Nanobody variants against a bacterial PadR family transcriptional regulator

Target sequence: MKSKLERRMFLGFIYIHILHHALEAPIYGSWMIEELREHGYDMSAGTLYPILHRMEDEGLLETEKVIVNAHQRIHYQCTPFGAQMLQKSKRKLSELLNEI

Starting nanobody: EVQLVESGGGVVQPGGSLRLSCAASGFTVSDNAMYWYRQAAGIERELIASILTSGRTSYVDSVKGRFTISRDNSENTMYLQMNSLRAEDTGLYYCAKRDESAVRNRKSGDNALYWGQGTLVTVSS

Predicted starting complex, target first:
Amino acid sequence: MKSKLERRMFLGFIYIHILHHALEAPIYGSWMIEELREHGYDMSAGTLYPILHRMEDEGLLETEKVIVNAHQRIHYQCTPFGAQMLQKSKRKLSELLNEI
Amino acid sequence: EVQLVESGGGVVQPGGSLRLSCAASGFTVSDNAMYWYRQAAGIERELIASILTSGRTSYVDSVKGRFTISRDNSENTMYLQMNSLRAEDTGLYYCAKRDESAVRNRKSGDNALYWGQGTLVTVSS
Repeated sequence: MKSKLERRMFLGFIYIHILHHALEAPIYGSWMIEELREHGYDMSAGTLYPILHRMEDEGLLETEKVIVNAHQRIHYQCTPFGAQMLQKSKRKLSELLNEI
Repeated sequence: EVQLVESGGGVVQPGGSLRLSCAASGFTVSDNAMYWYRQAAGIERELIASILTSGRTSYVDSVKGRFTISRDNSENTMYLQMNSLRAEDTGLYYCAKRDESAVRNRKSGDNALYWGQGTLVTVSS
């Protein structure tokens, strides 16, 4: 995602990707960068981490520190509010797809 | 072997209370993020409450102030205290534990969660 316009247009889809994966299992920054790349979103850490922090501030995600291979890592998990917003977003997407 | 067994469901009148239990084996409840889901007929399971290893709790708005998630480490059990029950709270209630090793499974649906069998809550007059 190299342009400001593309980022604006796709930010909602990126939120939905993050919520979906964080509901299935805890995620972390570098894992999410790889996952987004697999779906065609070429996103840097400098772009993704502010999004994750914003989503935590908004109450969509919550964090825990975990130890993985003797290193501390921040895991992001979907909150109940985040899961509710994901469900609403999926309904909105379904409605949009039915019109186009 | 990870096992989760829910209990405490039943039939209750609107305004009533129930306490659900989730007895855990194969892991320590306080070392894991734990969750309550519910499923009403004809809709997807809904995550309604969480408790993290830190003890931090979170709820959907529809149950906030009425439901309280807690845990008892000596009994290795998680609880959901449900007060001021409403007809829309009727459903099958599940406890869940996240598989801590599953973070990297990008294609898994529910494989990242261990589930109990569910306990039925019916709120009717």

The site spanned the target's Leu23 to Pro26 stretch, nearby Trp31, a strand surface bearing Glu62, Glu64 and Gln77, and a helix carrying Pro80. In the starting design, the first reference, CDR3 covered Leu23 to Pro26 and Trp31, CDR1 reached Gln77, and CDR2 met both strand glutamates and shared Pro80 with the framework. Numbering is sequential along each chain and follows no antibody scheme. All structures and outcomes were computed predictions, assessed at the interface, and none was measured.

Variant 1, S58H+G109Y, seemed to hurt predicted binding badly. In CDR2, Ser58 had hydrogen-bonded to target Glu62 and rested against Pro80, while Gly109 in CDR3 had only grazed target Glu24. The variant could not be placed reliably. Rings may have been too bulky for these small positions, but the two effects could not be separated.

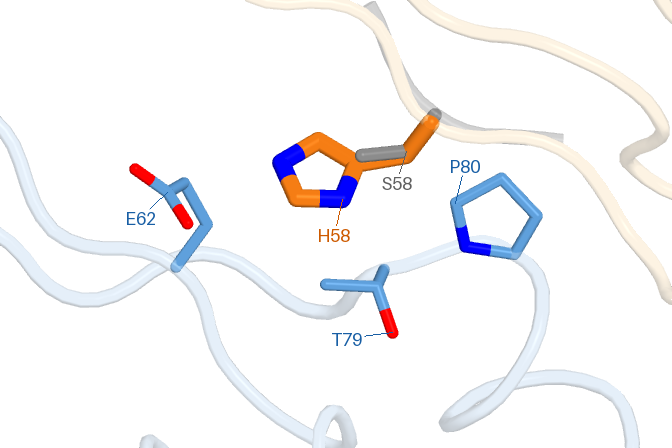
S58H beside target Glu62, Thr79 and Pro80, with the old side chain gray, the new one orange and target residues blue. The close-ups each come from a single predicted structure, whose polar contacts are dashed; the text follows the consensus of the predictions, so the two can differ.

Judged against the reference, variant 2, T53D+S108Q, showed diminished predicted binding. Thr53 in CDR2 had held target Glu64 through packing and both backbone and side-chain hydrogen bonds, whereas Ser108 in CDR3 had no consistent partner. No dependable complex emerged. An aspartate facing a glutamate could have been repelled, though this remained an inference.

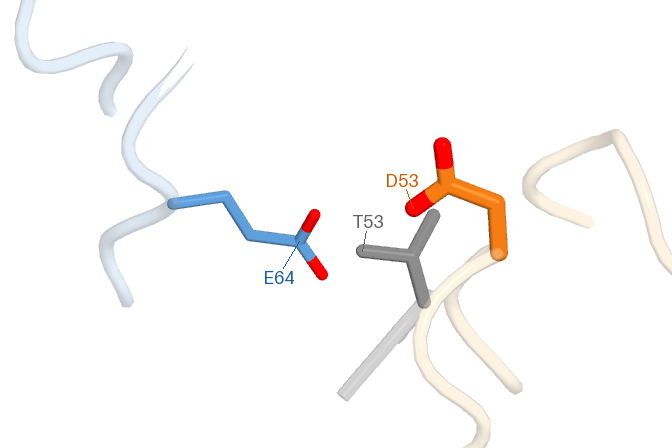
T53D beside target Glu64.

Variant 3, S58V+G109R, amounted to a large downgrade in modelled binding. Valine lacks the hydroxyl that Ser58 had offered target Glu62, and arginine put a long side chain where glycine had none. Any attraction to target Glu24 was speculative, since the binder's position was uncertain.

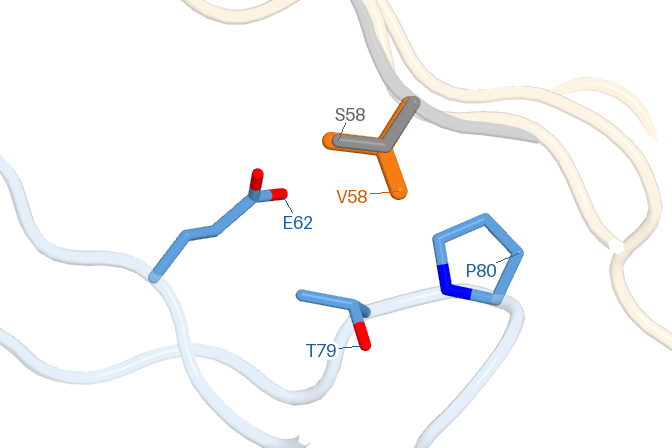
S58V near target Glu62, Thr79 and Pro80, with the variant superimposed on the earlier pose.

The predicted outcome of variant 4, D99T, was essentially no change in engagement. Neither aspartate nor threonine at this CDR3 position touched the target consistently, so removing the charge had no evident contact to disturb. The starting design remained the reference.

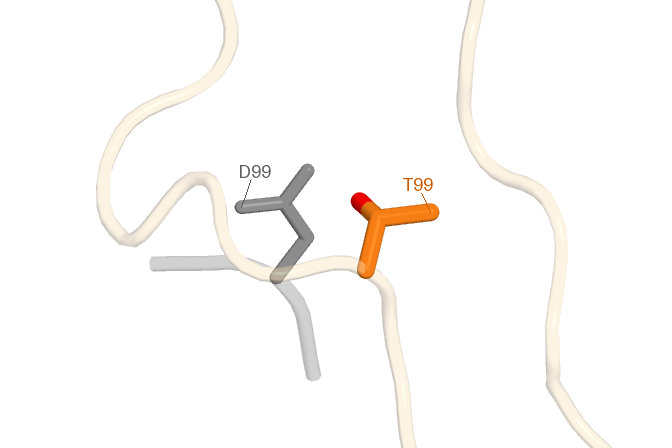
D99T, with no target residue near enough to draw.

Variant 5, L52V+G109H, compromised predicted affinity. Leu52 in CDR2 had lain against target Glu62 and Glu64, whose side chains offer nonpolar carbons behind their charged tips. The shorter valine may have failed to reach them, but without a trustworthy pose, His109 in the binder was an equally possible cause.

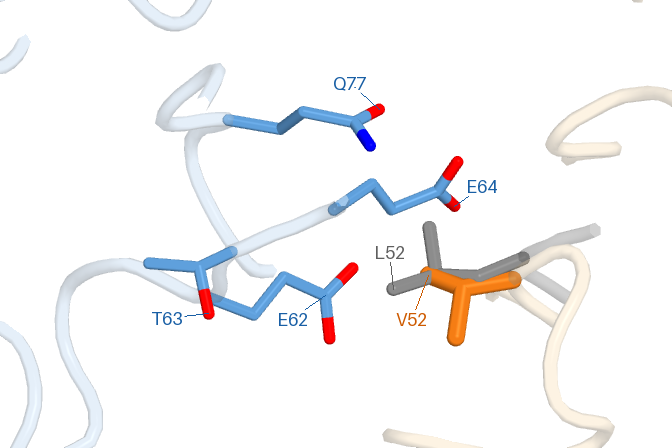
L52V among target Glu62, Thr63, Glu64 and Gln77.

Variant 6, Y35H+G109L, appeared to weaken modelled binding. Tyr35 in CDR1 had hydrogen-bonded to target Gln77, a distance histidine might not span. The new contacts could not be established. Every variant replacing the binder's Gly109 had lost ground, which could reflect a need for flexibility there, but each had also changed a contacting residue.

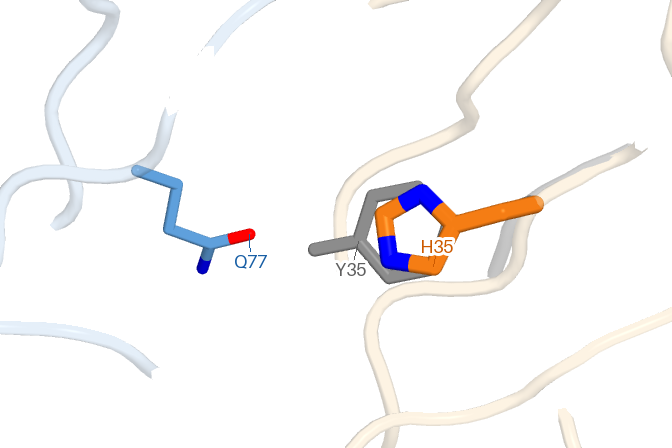
Y35H beside target Gln77.

Compared with the reference, variant 7, Y59F+D99T, conferred greatly improved predicted binding. Tyr59 in CDR2 had brushed target Pro80; phenylalanine, lacking the hydroxyl, brushed both Pro80 and Phe81. The binder's Thr99 still had no regular partner. Elsewhere in CDR3, the Arg104 backbone gained a hydrogen bond to target Arg73, and Arg106 gained one to the backbone of target His21. Since D99T alone had been neutral, Y59F seemed to matter, by itself or in combination, although its own faint contacts did not explain the gain. Both replacements entered the reference.

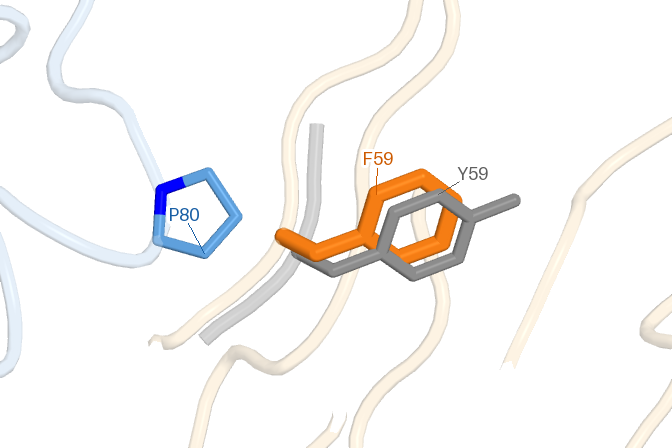
Y59F beside target Pro80.

Variant 8, A33L+S50E, was a steep downgrade in expected binding. Ala33 in CDR1 had skimmed target Glu64 and Gln77, and leucine pressed against Pro26 and Gln77. In CDR2, Ser50 had hydrogen-bonded to target Glu62; glutamate kept the contact with target Pro80 but brought a negative charge close to Glu62. The binder shifted, losing both recently gained CDR3 bonds and the bond from Tyr35 to target Gln77. New contacts, from the binder's Arg45 backbone to target Gln87 and its Arg98 to target Glu24, did not compensate. Repulsion and crowding were both plausible causes.

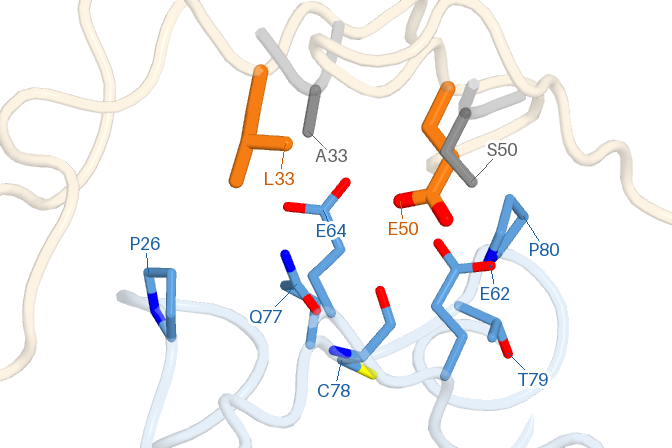
S50E and A33L with target residues including Pro26, Glu62, Gln77 and Pro80.

For variant 9, S50T+T53F+S58D, the computed result was a large loss of engagement. All three original CDR2 hydroxyls had bonded to target glutamates, Ser50 and Ser58 to Glu62 and Thr53 to Glu64. The replacements added a methyl at 50, an aromatic ring at 53 and an acid at 58. No reliable arrangement was found, perhaps because so much of this polar network changed at once.

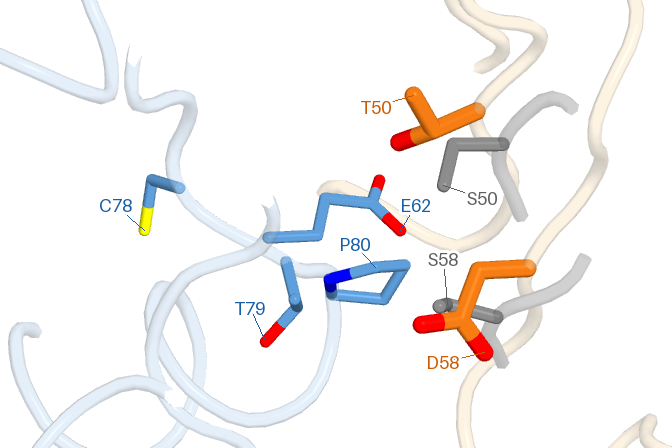
S58D and S50T near target Glu62, Cys78, Thr79 and Pro80.

Variant 10, Y35V+T53E+R98Y, boosted predicted affinity and became the reference. Arg98 in CDR3 had bonded to the backbones of target Leu23 and Glu24 and lain against Ala25 and Pro26. Tyrosine kept the Leu23 bond and that packing, and also reached target Gln77. The other changes looked locally unfavorable: Val35 gave up the bond to target Gln77, and Glu53 traded a side-chain bond to target Glu64 for like-charge proximity, while keeping its backbone bond. A flat ring against the target's alanine and proline was a plausible source of the gain, but this variant did not isolate it.

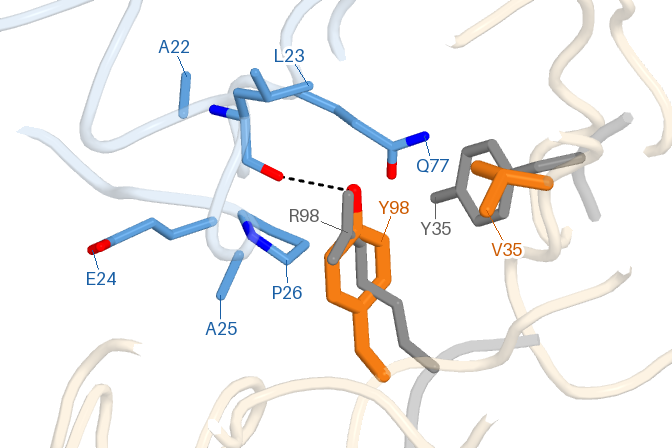
R98Y and Y35V with target Ala22 through Pro26 and Gln77.

Variant 11, V35Y+E53T+Y98S, seemed to damage predicted binding severely. Thr53 recovered its side-chain bond to target Glu64, but Tyr35 made only glancing contact with target Gln77. Ser98 lost the bond to target Leu23 and scarcely reached Glu24 to Pro26. The binder moved, giving up its bonds to target Arg73 and His21 and a salt bridge from its Arg106 to target Glu24. Because the other two replacements restored residues of variant 7, the small side chain at 98 was the likeliest cause.

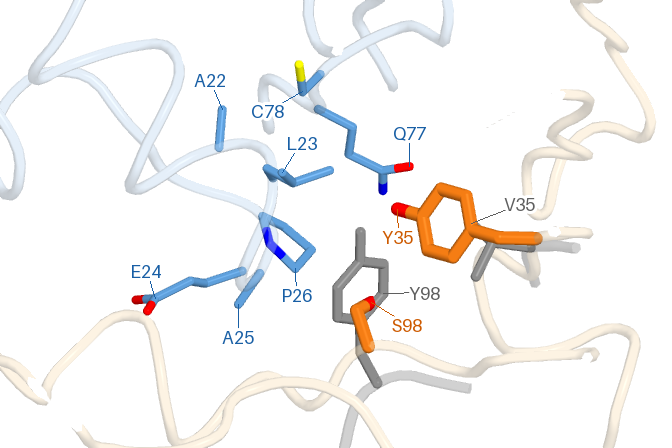
Y98S and V35Y with target Ala22 through Pro26, Gln77 and Cys78.

Set against the reference, variant 12, S58L, reduced modelled binding. Serine's hydrogen bond to target Glu62 and contact with Pro80 disappeared, and the binder adopted a different pose, with leucine against target Gly59, Thr79 and Phe81. This single replacement suggested that new nonpolar contacts were a poor exchange for a small polar residue here.

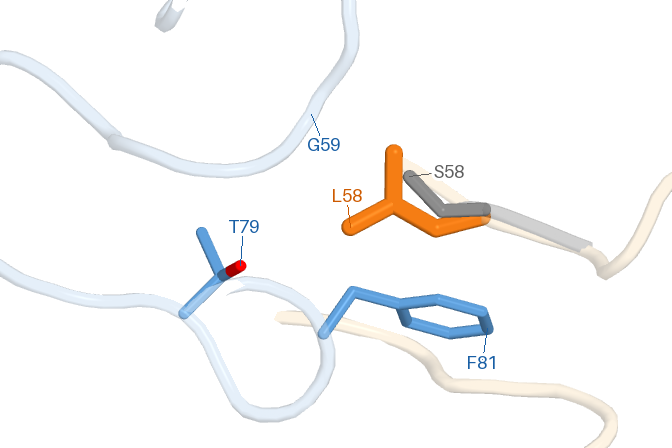
S58L near target Gly59, Thr79 and Phe81, with the old binder superimposed on the new pose.

Variant 13, A33V+R106K, represented a major downgrade in predicted binding. Arg106 in CDR3 had bonded to the backbones of target His21 and Pro26, paired with Glu24, lain against Ala25 and Trp31, and bonded to Trp31 through its own backbone. The binder's Ala33 had only grazed target Gln77. The variant had no credible placement. Lysine keeps the charge but lacks arginine's flat, multiply hydrogen-bonding tip, a likely explanation, although added bulk at 33 could have contributed.

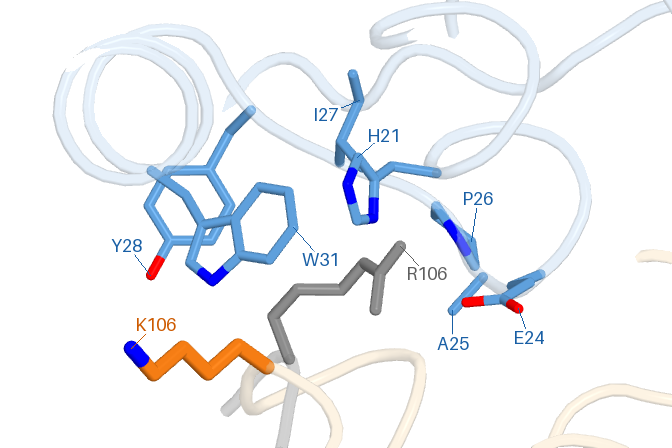
R106K among target His21, Glu24 through Tyr28, and Trp31.

The outcome of variant 14, V35Y+F59Y, was an improvement in predicted engagement. Tyr35 regained its hydrogen bond to target Gln77, while Tyr59, like phenylalanine, hardly met target Pro80. The binder also gained packing from Ser50 to target Pro80 and Val103 to target Pro26, plus a bond from Ser108 to target Glu35, though Tyr98 left target Gln77. Phe59 was evidently dispensable in this setting. Both reversions were kept, leaving T53E+R98Y+D99T as the reference.

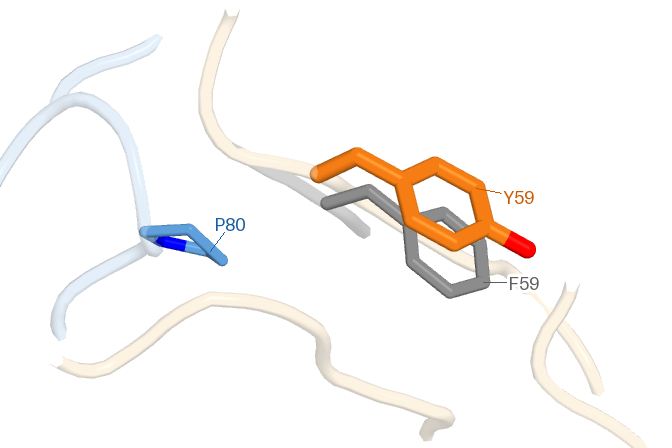
F59Y beside target Pro80.

Variant 15, S58Q+Y98N, sharply compromised expected affinity. Gln58 still bonded to target Glu62 and lay against Thr79 and Pro80, but Asn98 retained only target Ala25 from tyrosine's partners. The pose shifted, and the binder's Arg56 formed a salt bridge with target Glu62 as Ser50 lost its bond there. Val103 also left target Pro26, and Arg106 lost its bond to target His21. This fitted a need for a large residue at 98, without clearing Gln58.

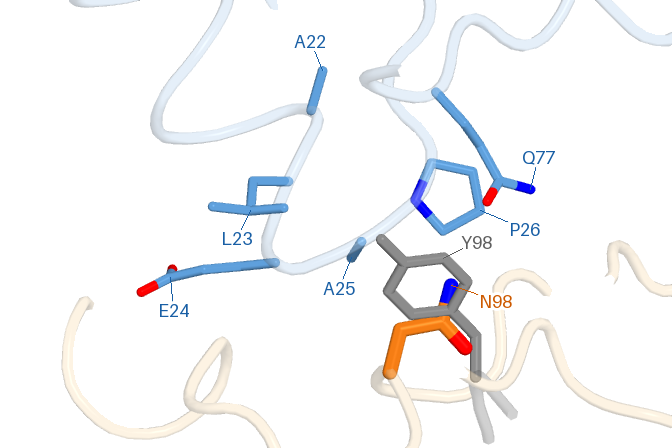
Y98N with target Ala22 through Pro26 and Gln77.

Judged against the reference, variant 16, E53T, conferred improved computed binding. Threonine kept the backbone bond and packing with target Glu64 and replaced a nearby like charge with a hydrogen-bonding hydroxyl. That apparently outweighed the loss of bonds from the binder's Ser54 backbone to target Glu64 and its Ser108 to target Glu35. Glu53 had thus probably been a liability within the otherwise favorable variant 10. The reference became R98Y+D99T.

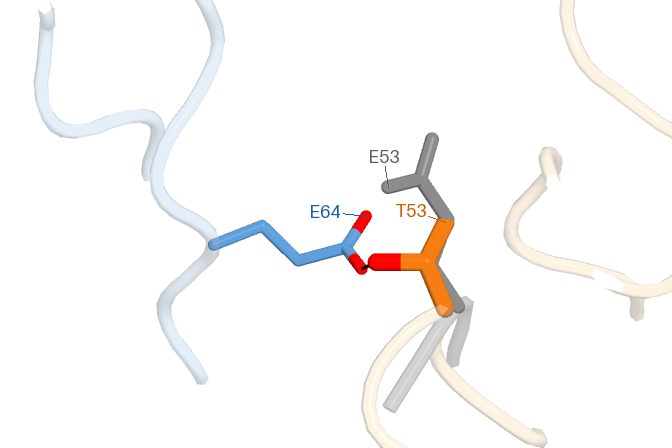
E53T beside target Glu64.

Variant 17, Y98R+S108P, was a large downgrade in modelled binding. Arg98 bonded to the backbones of target Ala22 and Leu23 and still covered Ala25 and Pro26, while Pro108 lost serine's contact with target Glu24. The binder shifted, gaining backbone bonds to target Gln87, Glu64 and Pro26. It lost the bond from Arg104 to target Arg73, along with packing from Thr53 to target Glu64 and Val60 to target Gln84. Removing the aromatic ring, constraining CDR3 with proline, or both could have been responsible.

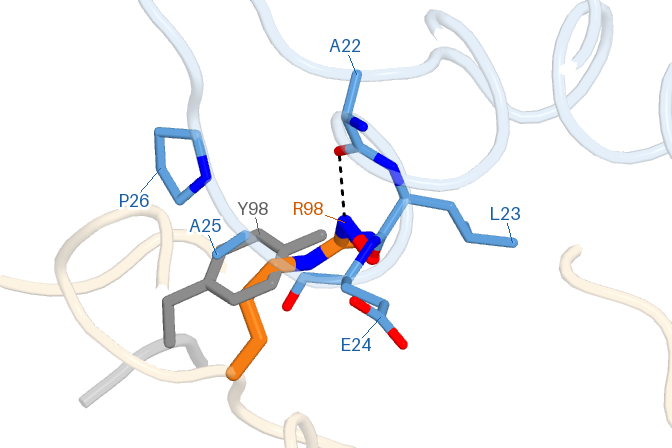
Y98R with target Ala22 through Pro26.

The predicted result of variant 18, L52W+S58I, was a heavy loss of engagement. Leu52 had fitted against target Glu62 and Glu64, and Ser58 against target Pro80. With both enlarged, the complex could not be modelled with confidence. Overfilling the CDR2 contact surface was a reasonable but unconfirmed explanation.

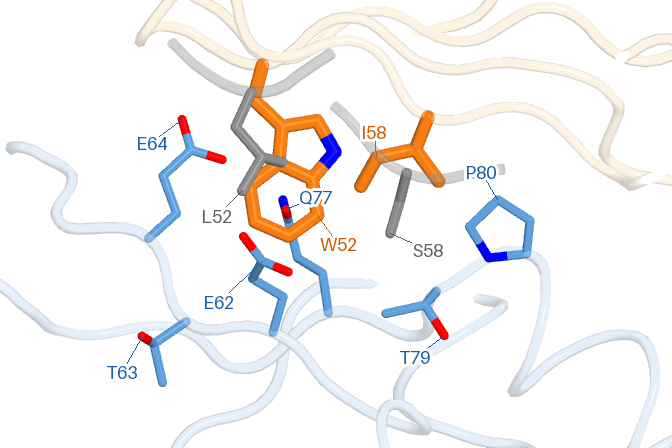
L52W and S58I with target residues including Glu62, Glu64, Gln77 and Pro80.

Variant 19, S101A+V103I, left predicted affinity about the same. Neither serine nor alanine at CDR3 position 101 engaged the target steadily. Ile103 exchanged valine's contact with target Pro26 for a backbone bond to target Arg73. The binder's Ser58 also left target Pro80, and its Arg106 lost the bond to the target Pro26 backbone. These changes seemed to balance or matter little, and the reference was retained.

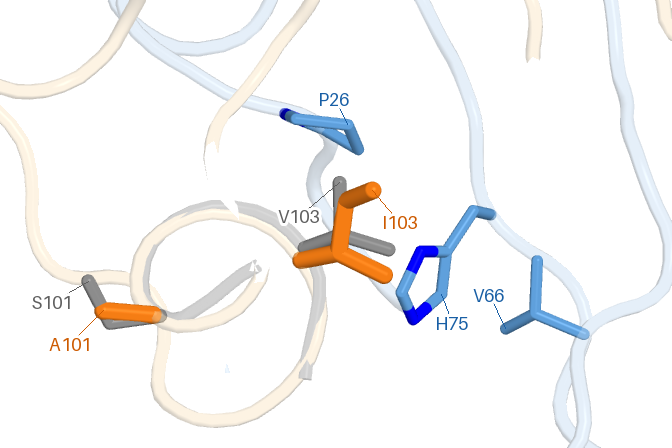
V103I and S101A with target Pro26, Val66 and His75.

The best design overall was variant 16: EVQLVESGGGVVQPGGSLRLSCAASGFTVSDNAMYWYRQAAGIERELIASILTSGRTSYVDSVKGRFTISRDNSENTMYLQMNSLRAEDTGLYYCAKYTESAVRNRKSGDNALYWGQGTLVTVSS

It differed from the start only by R98Y+D99T, had a confidently modelled interface, and was predicted to bind far better. Since D99T alone had been neutral, the comparison pointed to Tyr98 as the decisive change, at least with Thr99 beside it.

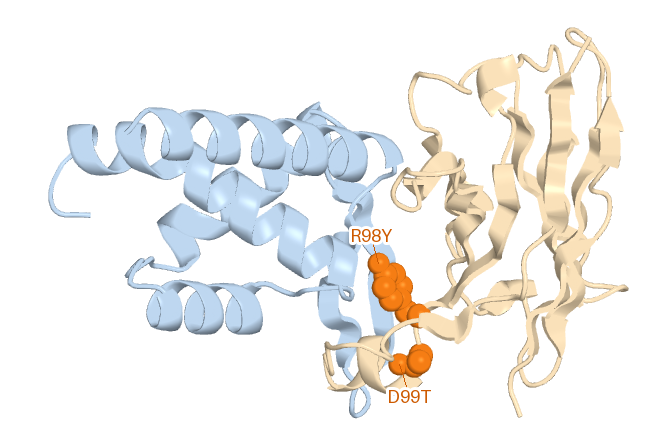
The final complex, with the target pale blue, the binder pale orange and the side chains changed by R98Y+D99T as orange spheres.

Taken together, the predictions favored a CDR3 with tyrosine at 98, covering target Glu24 to Pro26 and bonding to the Leu23 backbone, and arginine at 106, reaching the target's His21 and Pro26 backbones and lying against Trp31. The binder's Val103, Ser108 and Arg104 backbone supported these contacts. In CDR2 they favored small hydroxyl residues, with Ser50 bonding to target Glu62, Thr53 to target Glu64 and Ser58 beside target Pro80, together with a medium-sized Leu52 across the glutamates. Framework Leu47 and Val60 supplied nonpolar contact with the target's Pro80 helix but were never varied. Tyr35 was retained, and binder positions 59, 99, 101 and 103 tolerated modest changes.

The clearest things to avoid in the binder were an acid at 53 and leucine at 58. With less certainty, because the replacements came in combinations, the predictions also disfavored acids at 50 or 58, short side chains at 98, lysine at 106, proline at 108, and added bulk at 33, 52, 58 or 109.